# Changing an antibody Fv against a Haliscomenobacter transport-associated protein

Target, a transport-associated protein from Haliscomenobacter (possibly one domain of it): MISDEVLQPIEIQKKDIELALAGNESLDTNDIEVIVSGSNVKLVGQVNTWLQREEAGRIASNAAGVKSLDNELMVTFNEEYVY

Starting Fv, with heavy (H:) and light (L:) chains each numbered sequentially: VH: QVQLQQSGADLVRPGASVKLSCTASGFKIKYTYMHWVKQRPEQGLEWIGRIRPKLGEIKYAPKFQDKATLTADTSSNTAYLQLSSLTSEDTAVYYCGRGKSISSWGQGTTLTVSS VL: DIVMTQSQKLMSTSVGDRVSITCKASQIVDDYLAWYQQKPGQSPKPLIYLASIRFTGVPDRFTGSGSGTDFTLTINNVQSDDLADYFCLQYYDTPFTFGAGTKLELK

Computed backbone of the complex, before any changes:
Amino acid sequence: MISDEVLQPIEIQKKDIELALAGNESLDTNDIEVIVSGSNVKLVGQVNTWLQREEAGRIASNAAGVKSLDNELMVTFNEEYVY
Amino acid sequence: QVQLQQSGADLVRPGASVKLSCTASGFKIKYTYMHWVKQRPEQGLEWIGRIRPKLGEIKYAPKFQDKATLTADTSSNTAYLQLSSLTSEDTAVYYCGRGKSISSWGQGTTLTVSS
Amino acid sequence: DIVMTQSQKLMSTSVGDRVSITCKASQIVDDYLAWYQQKPGQSPKPLIYLASIRFTGVPDRFTGSGSGTDFTLTINNVQSDDLADYFCLQYYDTPFTFGAGTKLELK
């Protein structure tokens, strides 16, 4: 039997998410706002590519205590990229 | 290749108003905080306020609430600082900045208020 | 308003030395503390955010430490190019406030 104190919900720490995002070299975390509400995290702001948006979401989703993610990051290209 | 290009130096008379501009490239101002900061040699750096155009959120430092007006034109990717009822105390260098922690700064605009 | 105090107004050092510049907040600002370098006639250049994270392109010899109210910018192996004013900024709560600055000069 596991004690309830051992299984208590982990409170999301906004700072821990911000530090995890900053550890990813491809993300500019100064344009990413992390909003914590209960067990939900919302990401608001902008990134340059869809891959960056998905990576930011993955990092935030993996943080302790996160049960849901609302990824509202906009993908704003430095247009003129050649395909 | 984030860049913030500010309008040129200005010389104005007391009592007038001025509108300083900050045009961004390499990102969209719509989705970030844009800040304005005042610098005078003896008073150091003073945060004027910030605007987040997407959310319509504007915050001012209390001492600038009746002096400064922040606006943004997302179509031209340009932030503005309007200063009213100018006095000699408004003589300063004004910087725009971007991001939560002010990660990029414009080159500064020198404003001189002289009779 | 949160007051940011940089008690060292002027510091003298030599090339190759290690220098620590301090910044103290009047209230807890958690880790929302940034450091800037400014040379005469130039805009501030970003060094550190979230108390300890270097902005892109900042040399490893600049390190930030501290949390809550007491923060330190450490410059290892000081170079002549590091002669400048250094400011802290708290961005925990509005109005955001800067320290008065610490000028670093060579002996």

Nothing was measured in a lab, and every structure and effect described here was a computational prediction.

## Round 1: H:I102N

H:I102N greatly weakened predicted binding relative to the starting design, which remained the current lead. H:Ile102, in CDR-H3, had only grazed target Asn30, yet the asparagine variant could not be placed reliably on the target. So little contact did not explain the loss, though the hydrophobic isoleucine may have supported the loop's shape.

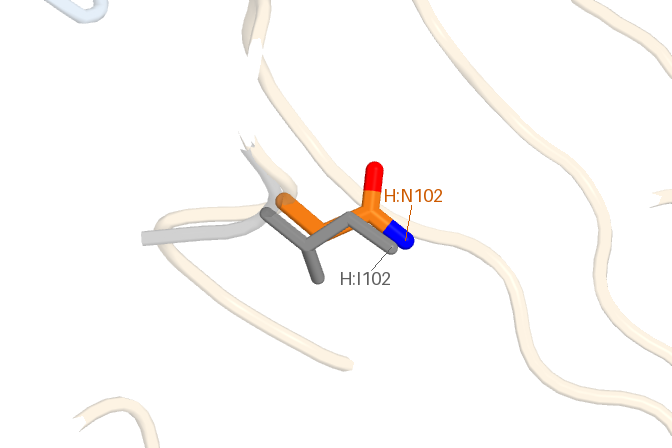
H:I102N is shown with no target residue close enough to draw; in close-ups, the old side chain is gray, the new one orange and target residues blue. Each close-up shows one of several predicted models, with close polar atoms joined by dashes; the text follows the consensus of the predictions, so the two can differ.

## Round 2: H:R98Y

After H:R98Y, the binder was predicted to bind much more loosely. H:Arg98, in CDR-H3, had formed salt bridges with Asp28 and Asp31 in a target loop. With tyrosine there, no dependable binding pose emerged, probably because a neutral ring could not replace a positive charge facing two carboxylates.

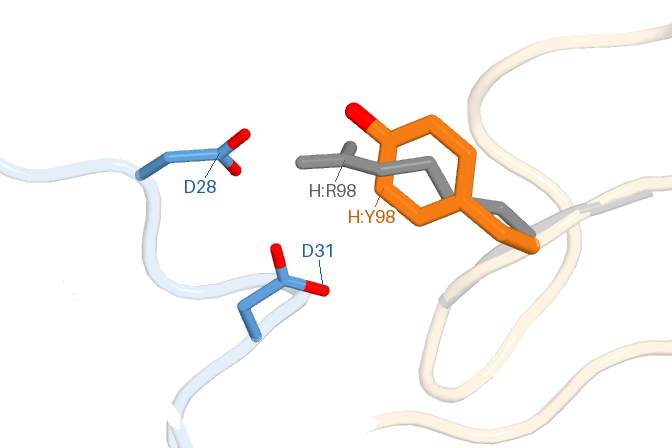
H:R98Y is laid onto the earlier design's pose, beside target Asp28 and Asp31.

## Round 3: H:K100Q and L:I53L

The prediction marked H:K100Q with L:I53L as probably a far worse binder. H:Lys100, in CDR-H3, had formed a salt bridge with target Glu18, packed against target Asn30 and Glu33, and hydrogen-bonded to the target backbone at Asn30 and Ile32. L:Ile53, in CDR-L2, had rested on target helix residues Leu19 and Ala22.

The variant's placement was uncertain. The missing lysine charge was a natural suspect, but this round could not separate the two changes.

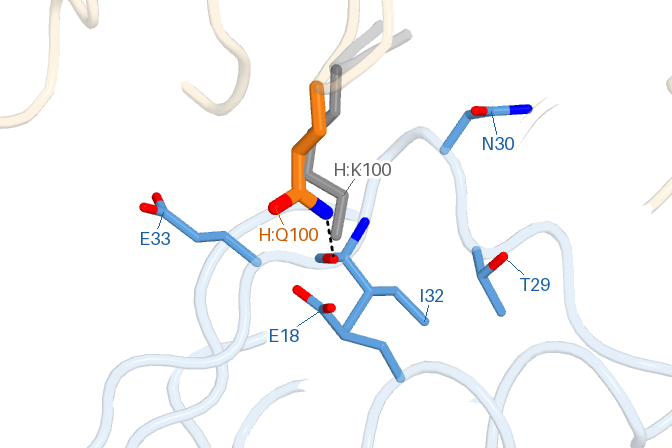
H:K100Q is shown with target Glu18, Thr29, Asn30, Ile32 and Glu33.

## Round 4: H:S101E

In the modelling, H:S101E seemed to hurt binding. H:Ser101, in CDR-H3, had held target Asn30 through hydrogen bonding that included the backbone, and the variant gave no trustworthy pose. Glutamate may have been too long for a spot suited to a small hydroxyl, or poorly tolerated beside an already acidic target loop.

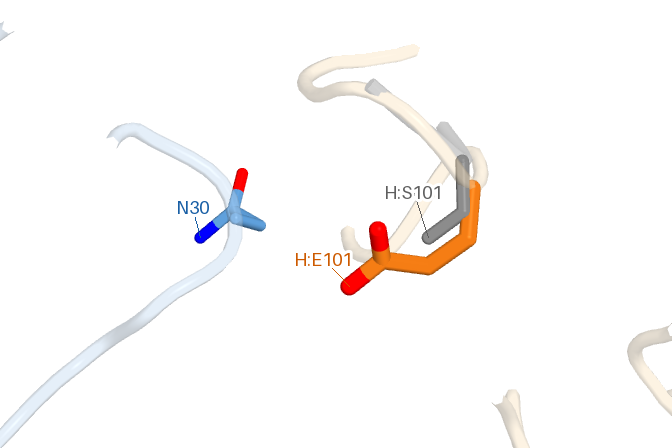
H:S101E is shown with target Asn30.

## Round 5: H:K100A

H:K100A sharply weakened predicted binding relative to the current lead. Alanine could offer neither the lysine's salt bridge to target Glu18 nor its long packing surface, and no convincing complex was found. Because this change came alone, it pointed to the lysine side chain as an anchor, and suggested that its loss could have been enough to explain round 3.

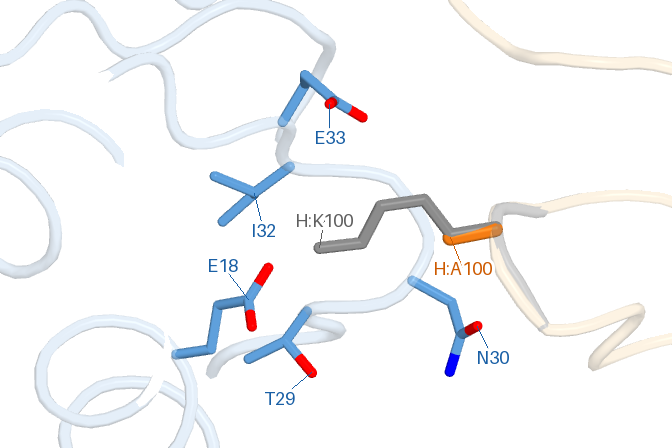
H:K100A is laid onto the earlier design's pose, with target Glu18, Thr29, Asn30, Ile32 and Glu33.

## Round 6: H:Y33R

After H:Y33R, the binder was expected to bind about as before, and the change was not kept. H:Tyr33, in CDR-H1, had hardly reached target Glu33, whereas arginine formed a salt bridge with it. That glutamate already had a partner in H:Arg52, so another charge may have added too little to outweigh the cost of shedding water.

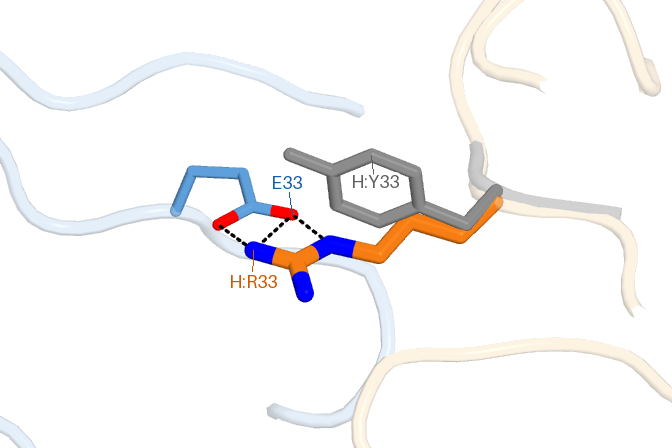
H:Y33R is shown with target Glu33.

## Round 7: H:T32N

The H:T32N variant was computed to be, in all likelihood, a much poorer binder. H:Thr32, in CDR-H1, had hydrogen-bonded to target Asp31, and its replacement left the binding pose unresolved. Asparagine can also donate hydrogen bonds, so threonine's shorter reach and branched shape probably mattered beyond simple polarity.

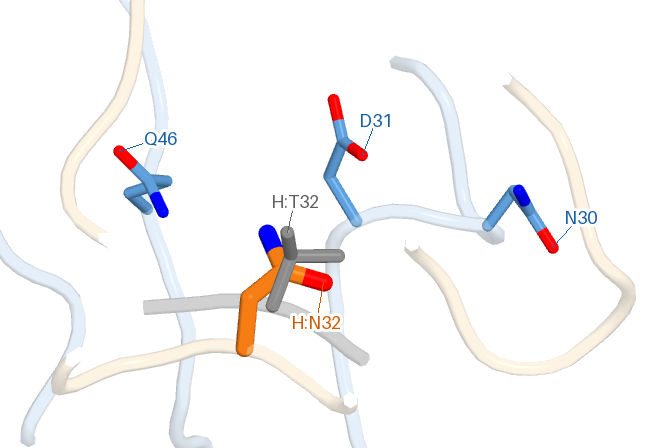
H:T32N is shown with target Asn30, Asp31 and Gln46.

## Round 8: H:S103R

H:S103R appeared to hurt modelled binding. Arginine kept this CDR-H3 serine's packing against target Asn30 and added a salt bridge to target Asp28. Elsewhere, however, H:Tyr31 lost contact with target Thr76, and L:Ile53 with target Leu19. Making room for the long side chain may have shifted the binder, costing more than the new charge pair returned.

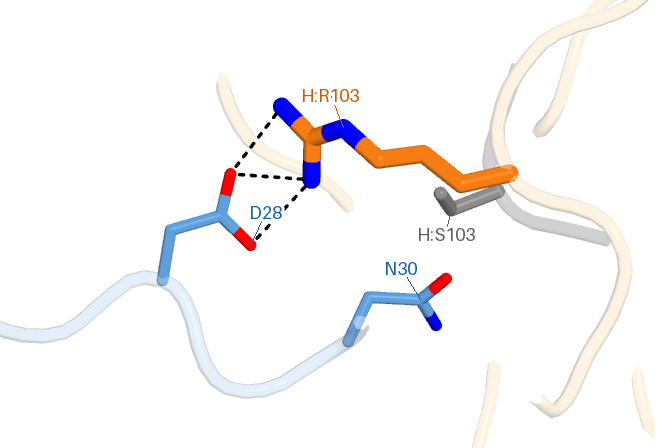
H:S103R is shown with target Asp28 and Asn30.

## Round 9: H:G26L

H:G26L improved predicted binding, and the variant became the current lead. At this CDR-H1 position, glycine and leucine alike only brushed target Asn78. H:Tyr33 gained a hydrogen bond to target Glu33, while H:Arg98 lost its salt bridge to target Asp28 and L:Ile53 its packing against target Leu19.

These contacts did not clearly explain the gain. One possibility was that replacing a flexible glycine steadied the loop.

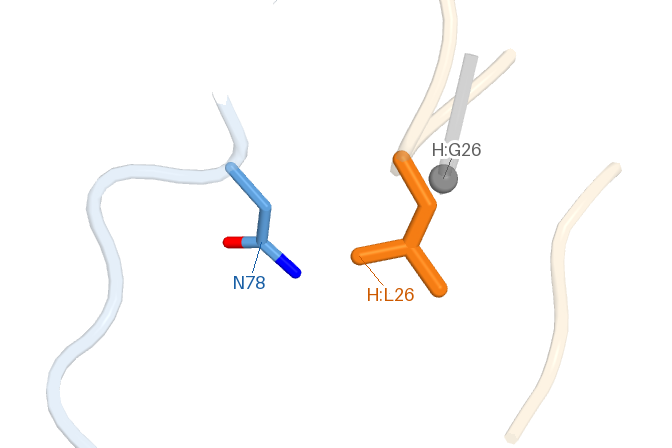
H:G26L is shown with target Asn78.

## Round 10: H:Y31L

After H:Y31L, the binder was predicted to bind more loosely. H:Tyr31, in CDR-H1, had lain across target Gly45, Gln46, Met74 and Thr76, of which leucine reached only Gln46 and Met74. L:Leu50 gained packing against target Leu19, but the H:Tyr33 hydrogen bond to target Glu33 and the L:Asp30 salt bridge to target Lys15 disappeared. This patch of strand and loop seemed to suit a broad aromatic side chain better than a shorter, branched one.

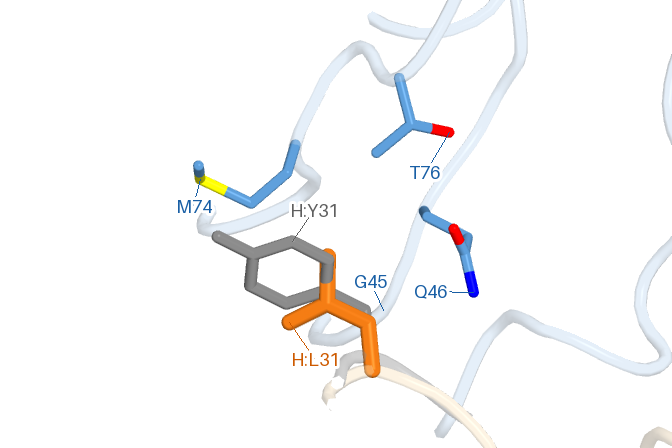
H:Y31L is shown with target Gly45, Gln46, Met74 and Thr76.

## Round 11: H:Y31K and L:Y32L

H:Y31K with L:Y32L probably made a far worse binder, according to the prediction. The pair removed both the ring covering the patch around target Met74 and the CDR-L1 tyrosine that had packed against and hydrogen-bonded to target Glu18. No reliable pose remained. Losing aromatic contacts at separate parts of the site may have been too much, though each change's share was unknown.

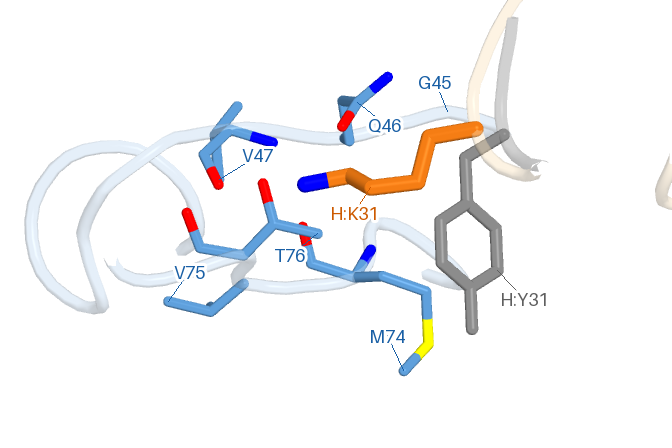
H:Y31K is laid onto the earlier design's pose, with target Gly45, Gln46, Val47, Met74, Val75 and Thr76.

## Round 12: H:T32K and L:F55Y

Together, H:T32K and L:F55Y seemed to hurt computed binding. H:Lys32 replaced threonine's hydrogen bond to target Asp31 with packing and a salt bridge. L:Tyr55, in CDR-L2, stayed at the fringe of target Asn30, as phenylalanine had.

H:Arg98 regained its bridge to target Asp28, and L:Leu50 and L:Ile53 both reached target Leu19. However, the bridges from H:Arg52 to target Glu33 and from L:Asp30 to target Lys15 broke, and L:Asp31 stopped packing against that lysine. As in round 7, a longer replacement for H:Thr32 may have fitted poorly, but the paired change left this uncertain.

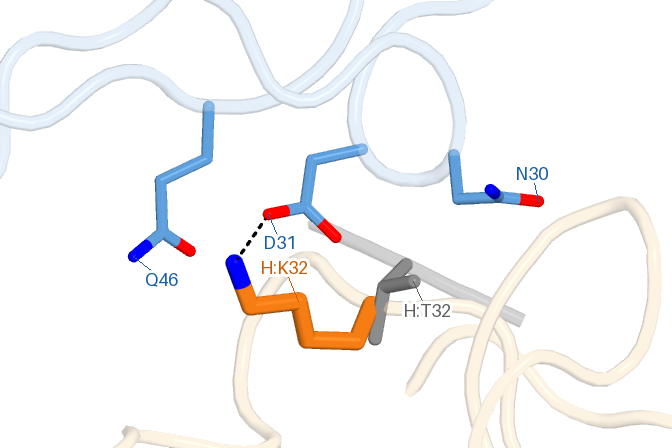
H:T32K is shown with target Asn30, Asp31 and Gln46.

## Round 13: H:I102H

H:I102H weakened predicted binding relative to the current lead. Isoleucine had skimmed target Asn30, while histidine made no lasting target contact. Nearby H:Lys100 lost its backbone hydrogen bond and packing with target Asn30, and H:Tyr33 lost its bond to target Glu33. Restored contacts from H:Arg98 to target Asp28 and from L:Ile53 to target Leu19 did not compensate. Taken with round 1, this suggested that H:Ile102 helped position CDR-H3 for its neighbours to bind.

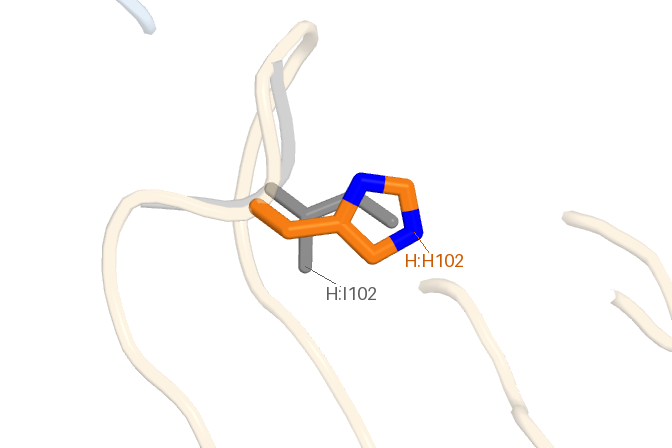
H:I102H is shown, with no target residue near enough to draw.

## Round 14: H:R52H and L:I53V

After H:R52H and L:I53V, the binder was predicted to bind more tightly, and both changes entered the current lead. In CDR-H2, H:His52 gave up arginine's salt bridge to target Glu33 and only grazed target Val44. L:Val53 kept isoleucine's contact with target Ala22.

H:Tyr33 also lost its bond to target Glu33, but H:Leu55 now packed against target Val44, and L:Leu50 against target Leu19. The smaller side chains may have let these leucines settle onto hydrophobic surface, although neither change could be credited alone.

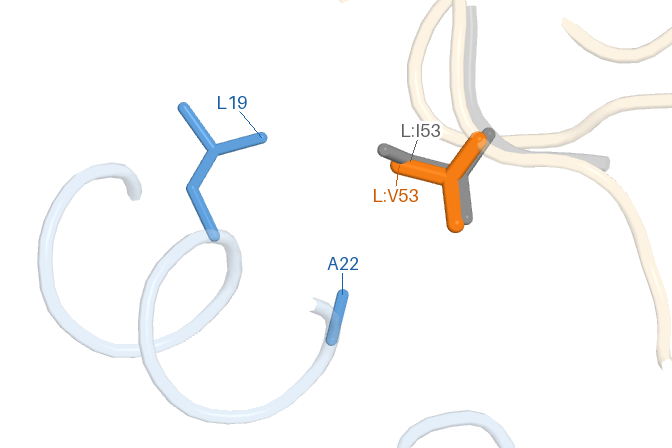
L:I53V is shown with target Leu19 and Ala22.

## Round 15: L:Y91R

The prediction marked L:Y91R as probably a better binder, making it the current lead. L:Tyr91, in CDR-L3, had made no stable target contact, whereas arginine formed a salt bridge with target Glu18. H:Lys100 added a bridge to target Glu33 and framework residue L:Tyr49 packed against target Asn30, while L:Asp30 lost its bridge to target Lys15. The long, positive side chain apparently put an idle position to use without displacing the other partners of target Glu18.

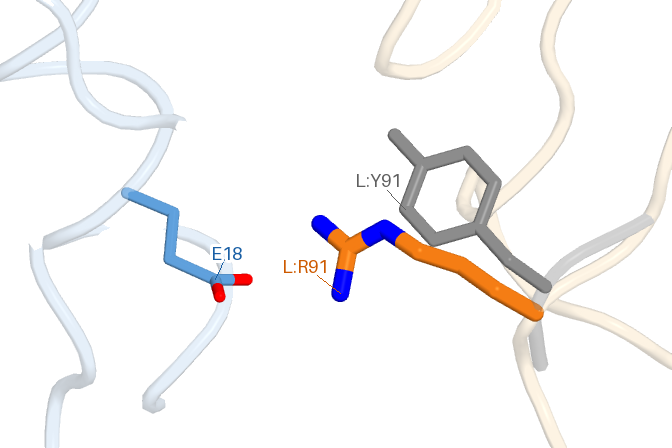
L:Y91R is shown with target Glu18.

## Round 16: H:G99S and L:R91Y

In the modelling, H:G99S with L:R91Y seemed to hurt binding. H:Ser99, in CDR-H3, packed against target Asn30, where glycine had only lightly met target Asn30 and Asp31. Restoring L:Tyr91 removed arginine's salt bridge to target Glu18. H:Leu55 gained contact with target Ile35, and L:Asp30 packed and paired with target Lys15. Given round 15, losing the arginine plausibly explained the decline, leaving the serine's own effect unknown.

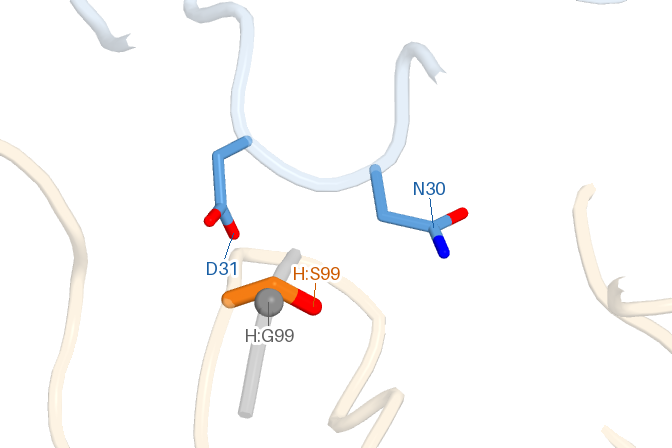
H:G99S is shown with target Asn30 and Asp31.

## Round 17: H:L26G and L:Y32F

H:L26G with L:Y32F weakened predicted binding relative to the current lead. Neither H:Leu26 nor H:Gly26 held a steady target contact. L:Phe32, lacking the hydroxyl, lost tyrosine's hydrogen bond and packing with target Glu18 and lay against target Lys15, which L:Asp31 no longer engaged.

New packing appeared from H:Tyr33, H:Leu55 and H:Lys100 to target Glu33, Ile35 and Ile32, respectively. The hydroxyl may have mattered, but this variant also undid the favorable change from round 9, so either could have caused the drop.

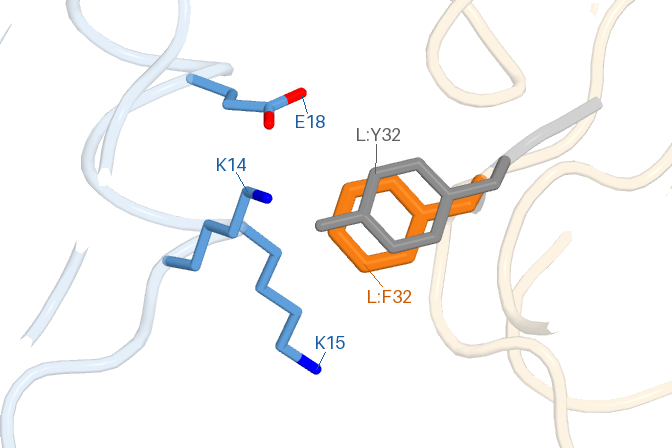
L:Y32F is shown with target Lys14, Lys15 and Glu18.

## Round 18: H:Y31H and H:S101Q

After H:Y31H and H:S101Q, the binder was expected to bind far more loosely. H:His31 retained target Gly45, Gln46 and Met74 but missed Thr76. H:Gln101 kept the backbone hydrogen bond to target Asn30, while serine's other hydrogen bond gave way to packing.

H:Arg98 and H:Ser103 gained hydrogen bonds to target Asn30, but L:Tyr49 lost its packing there, as did H:Lys28 at target Thr76. The result fitted the preferences suggested by rounds 4 and 10, without showing which change cost more.

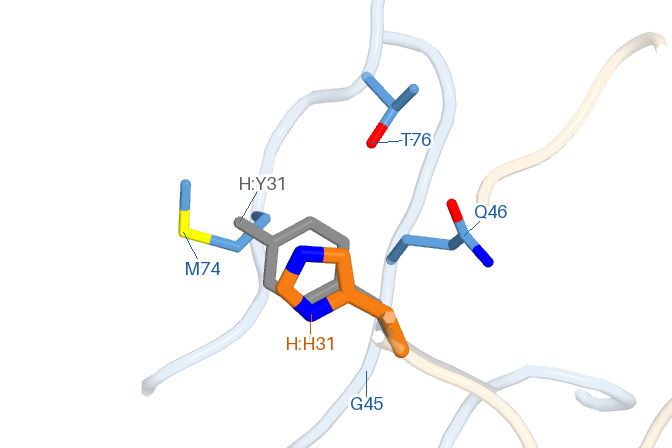
H:Y31H is shown with target Gly45, Gln46, Met74 and Thr76.

## The final design

The best design was the lead from round 15, carrying H:G26L, H:R52H, L:I53V and L:Y91R. It was predicted to bind far better than the start, with moderate confidence in the modelled interface.

Final sequences: VH: QVQLQQSGADLVRPGASVKLSCTASLFKIKYTYMHWVKQRPEQGLEWIGRIHPKLGEIKYAPKFQDKATLTADTSSNTAYLQLSSLTSEDTAVYYCGRGKSISSWGQGTTLTVSS VL: DIVMTQSQKLMSTSVGDRVSITCKASQIVDDYLAWYQQKPGQSPKPLIYLASVRFTGVPDRFTGSGSGTDFTLTINNVQSDDLADYFCLQRYDTPFTFGAGTKLELK

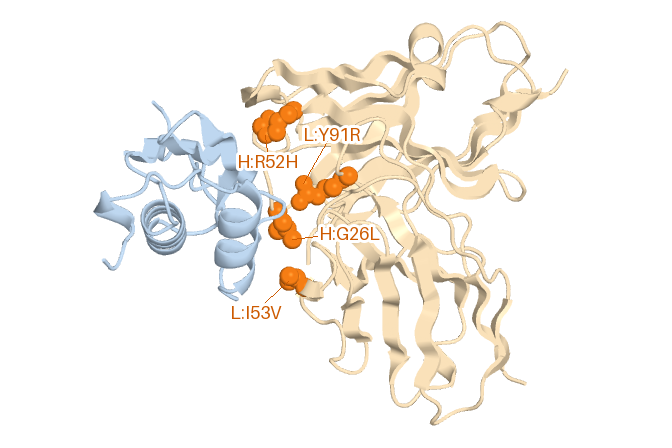
The whole final complex is shown with the target pale blue, the binder pale orange and the side chains that differ from the start as orange spheres.

## What this target wants from a binder

The predictions favored well-placed positive charges against the target's acidic residues: H:Arg98 at Asp31, H:Lys100 at Glu18 and Glu33, and L:Arg91 at Glu18. Beside them, they favored small hydroxyl side chains, with H:Thr32 at target Asp31 and H:Ser101 at target Asn30.

Around this polar centre, they preferred the broad ring of H:Tyr31 over target Gly45, Gln46, Met74 and Thr76. L:Tyr32 also looked useful at target Glu18, though it was never changed alone. Hydrophobic packing came from H:Leu55, L:Leu50 and L:Val53 against target Val44, Leu19 and Ala22, respectively, and the smaller H:His52 and L:Val53 were favored as a pair. H:Ile102 and H:Leu26 were preferred despite little direct contact, perhaps for loop shape.

The predictions argued against removing the central charges, lengthening the small hydrogen-bonding residues, replacing H:Tyr31 or making H:Ile102 polar. An added salt bridge was no guarantee of better predicted binding: it came with no gain where the target's Glu33 was already paired, and with a decline in variants that crowded the acidic target loop and lost contacts elsewhere.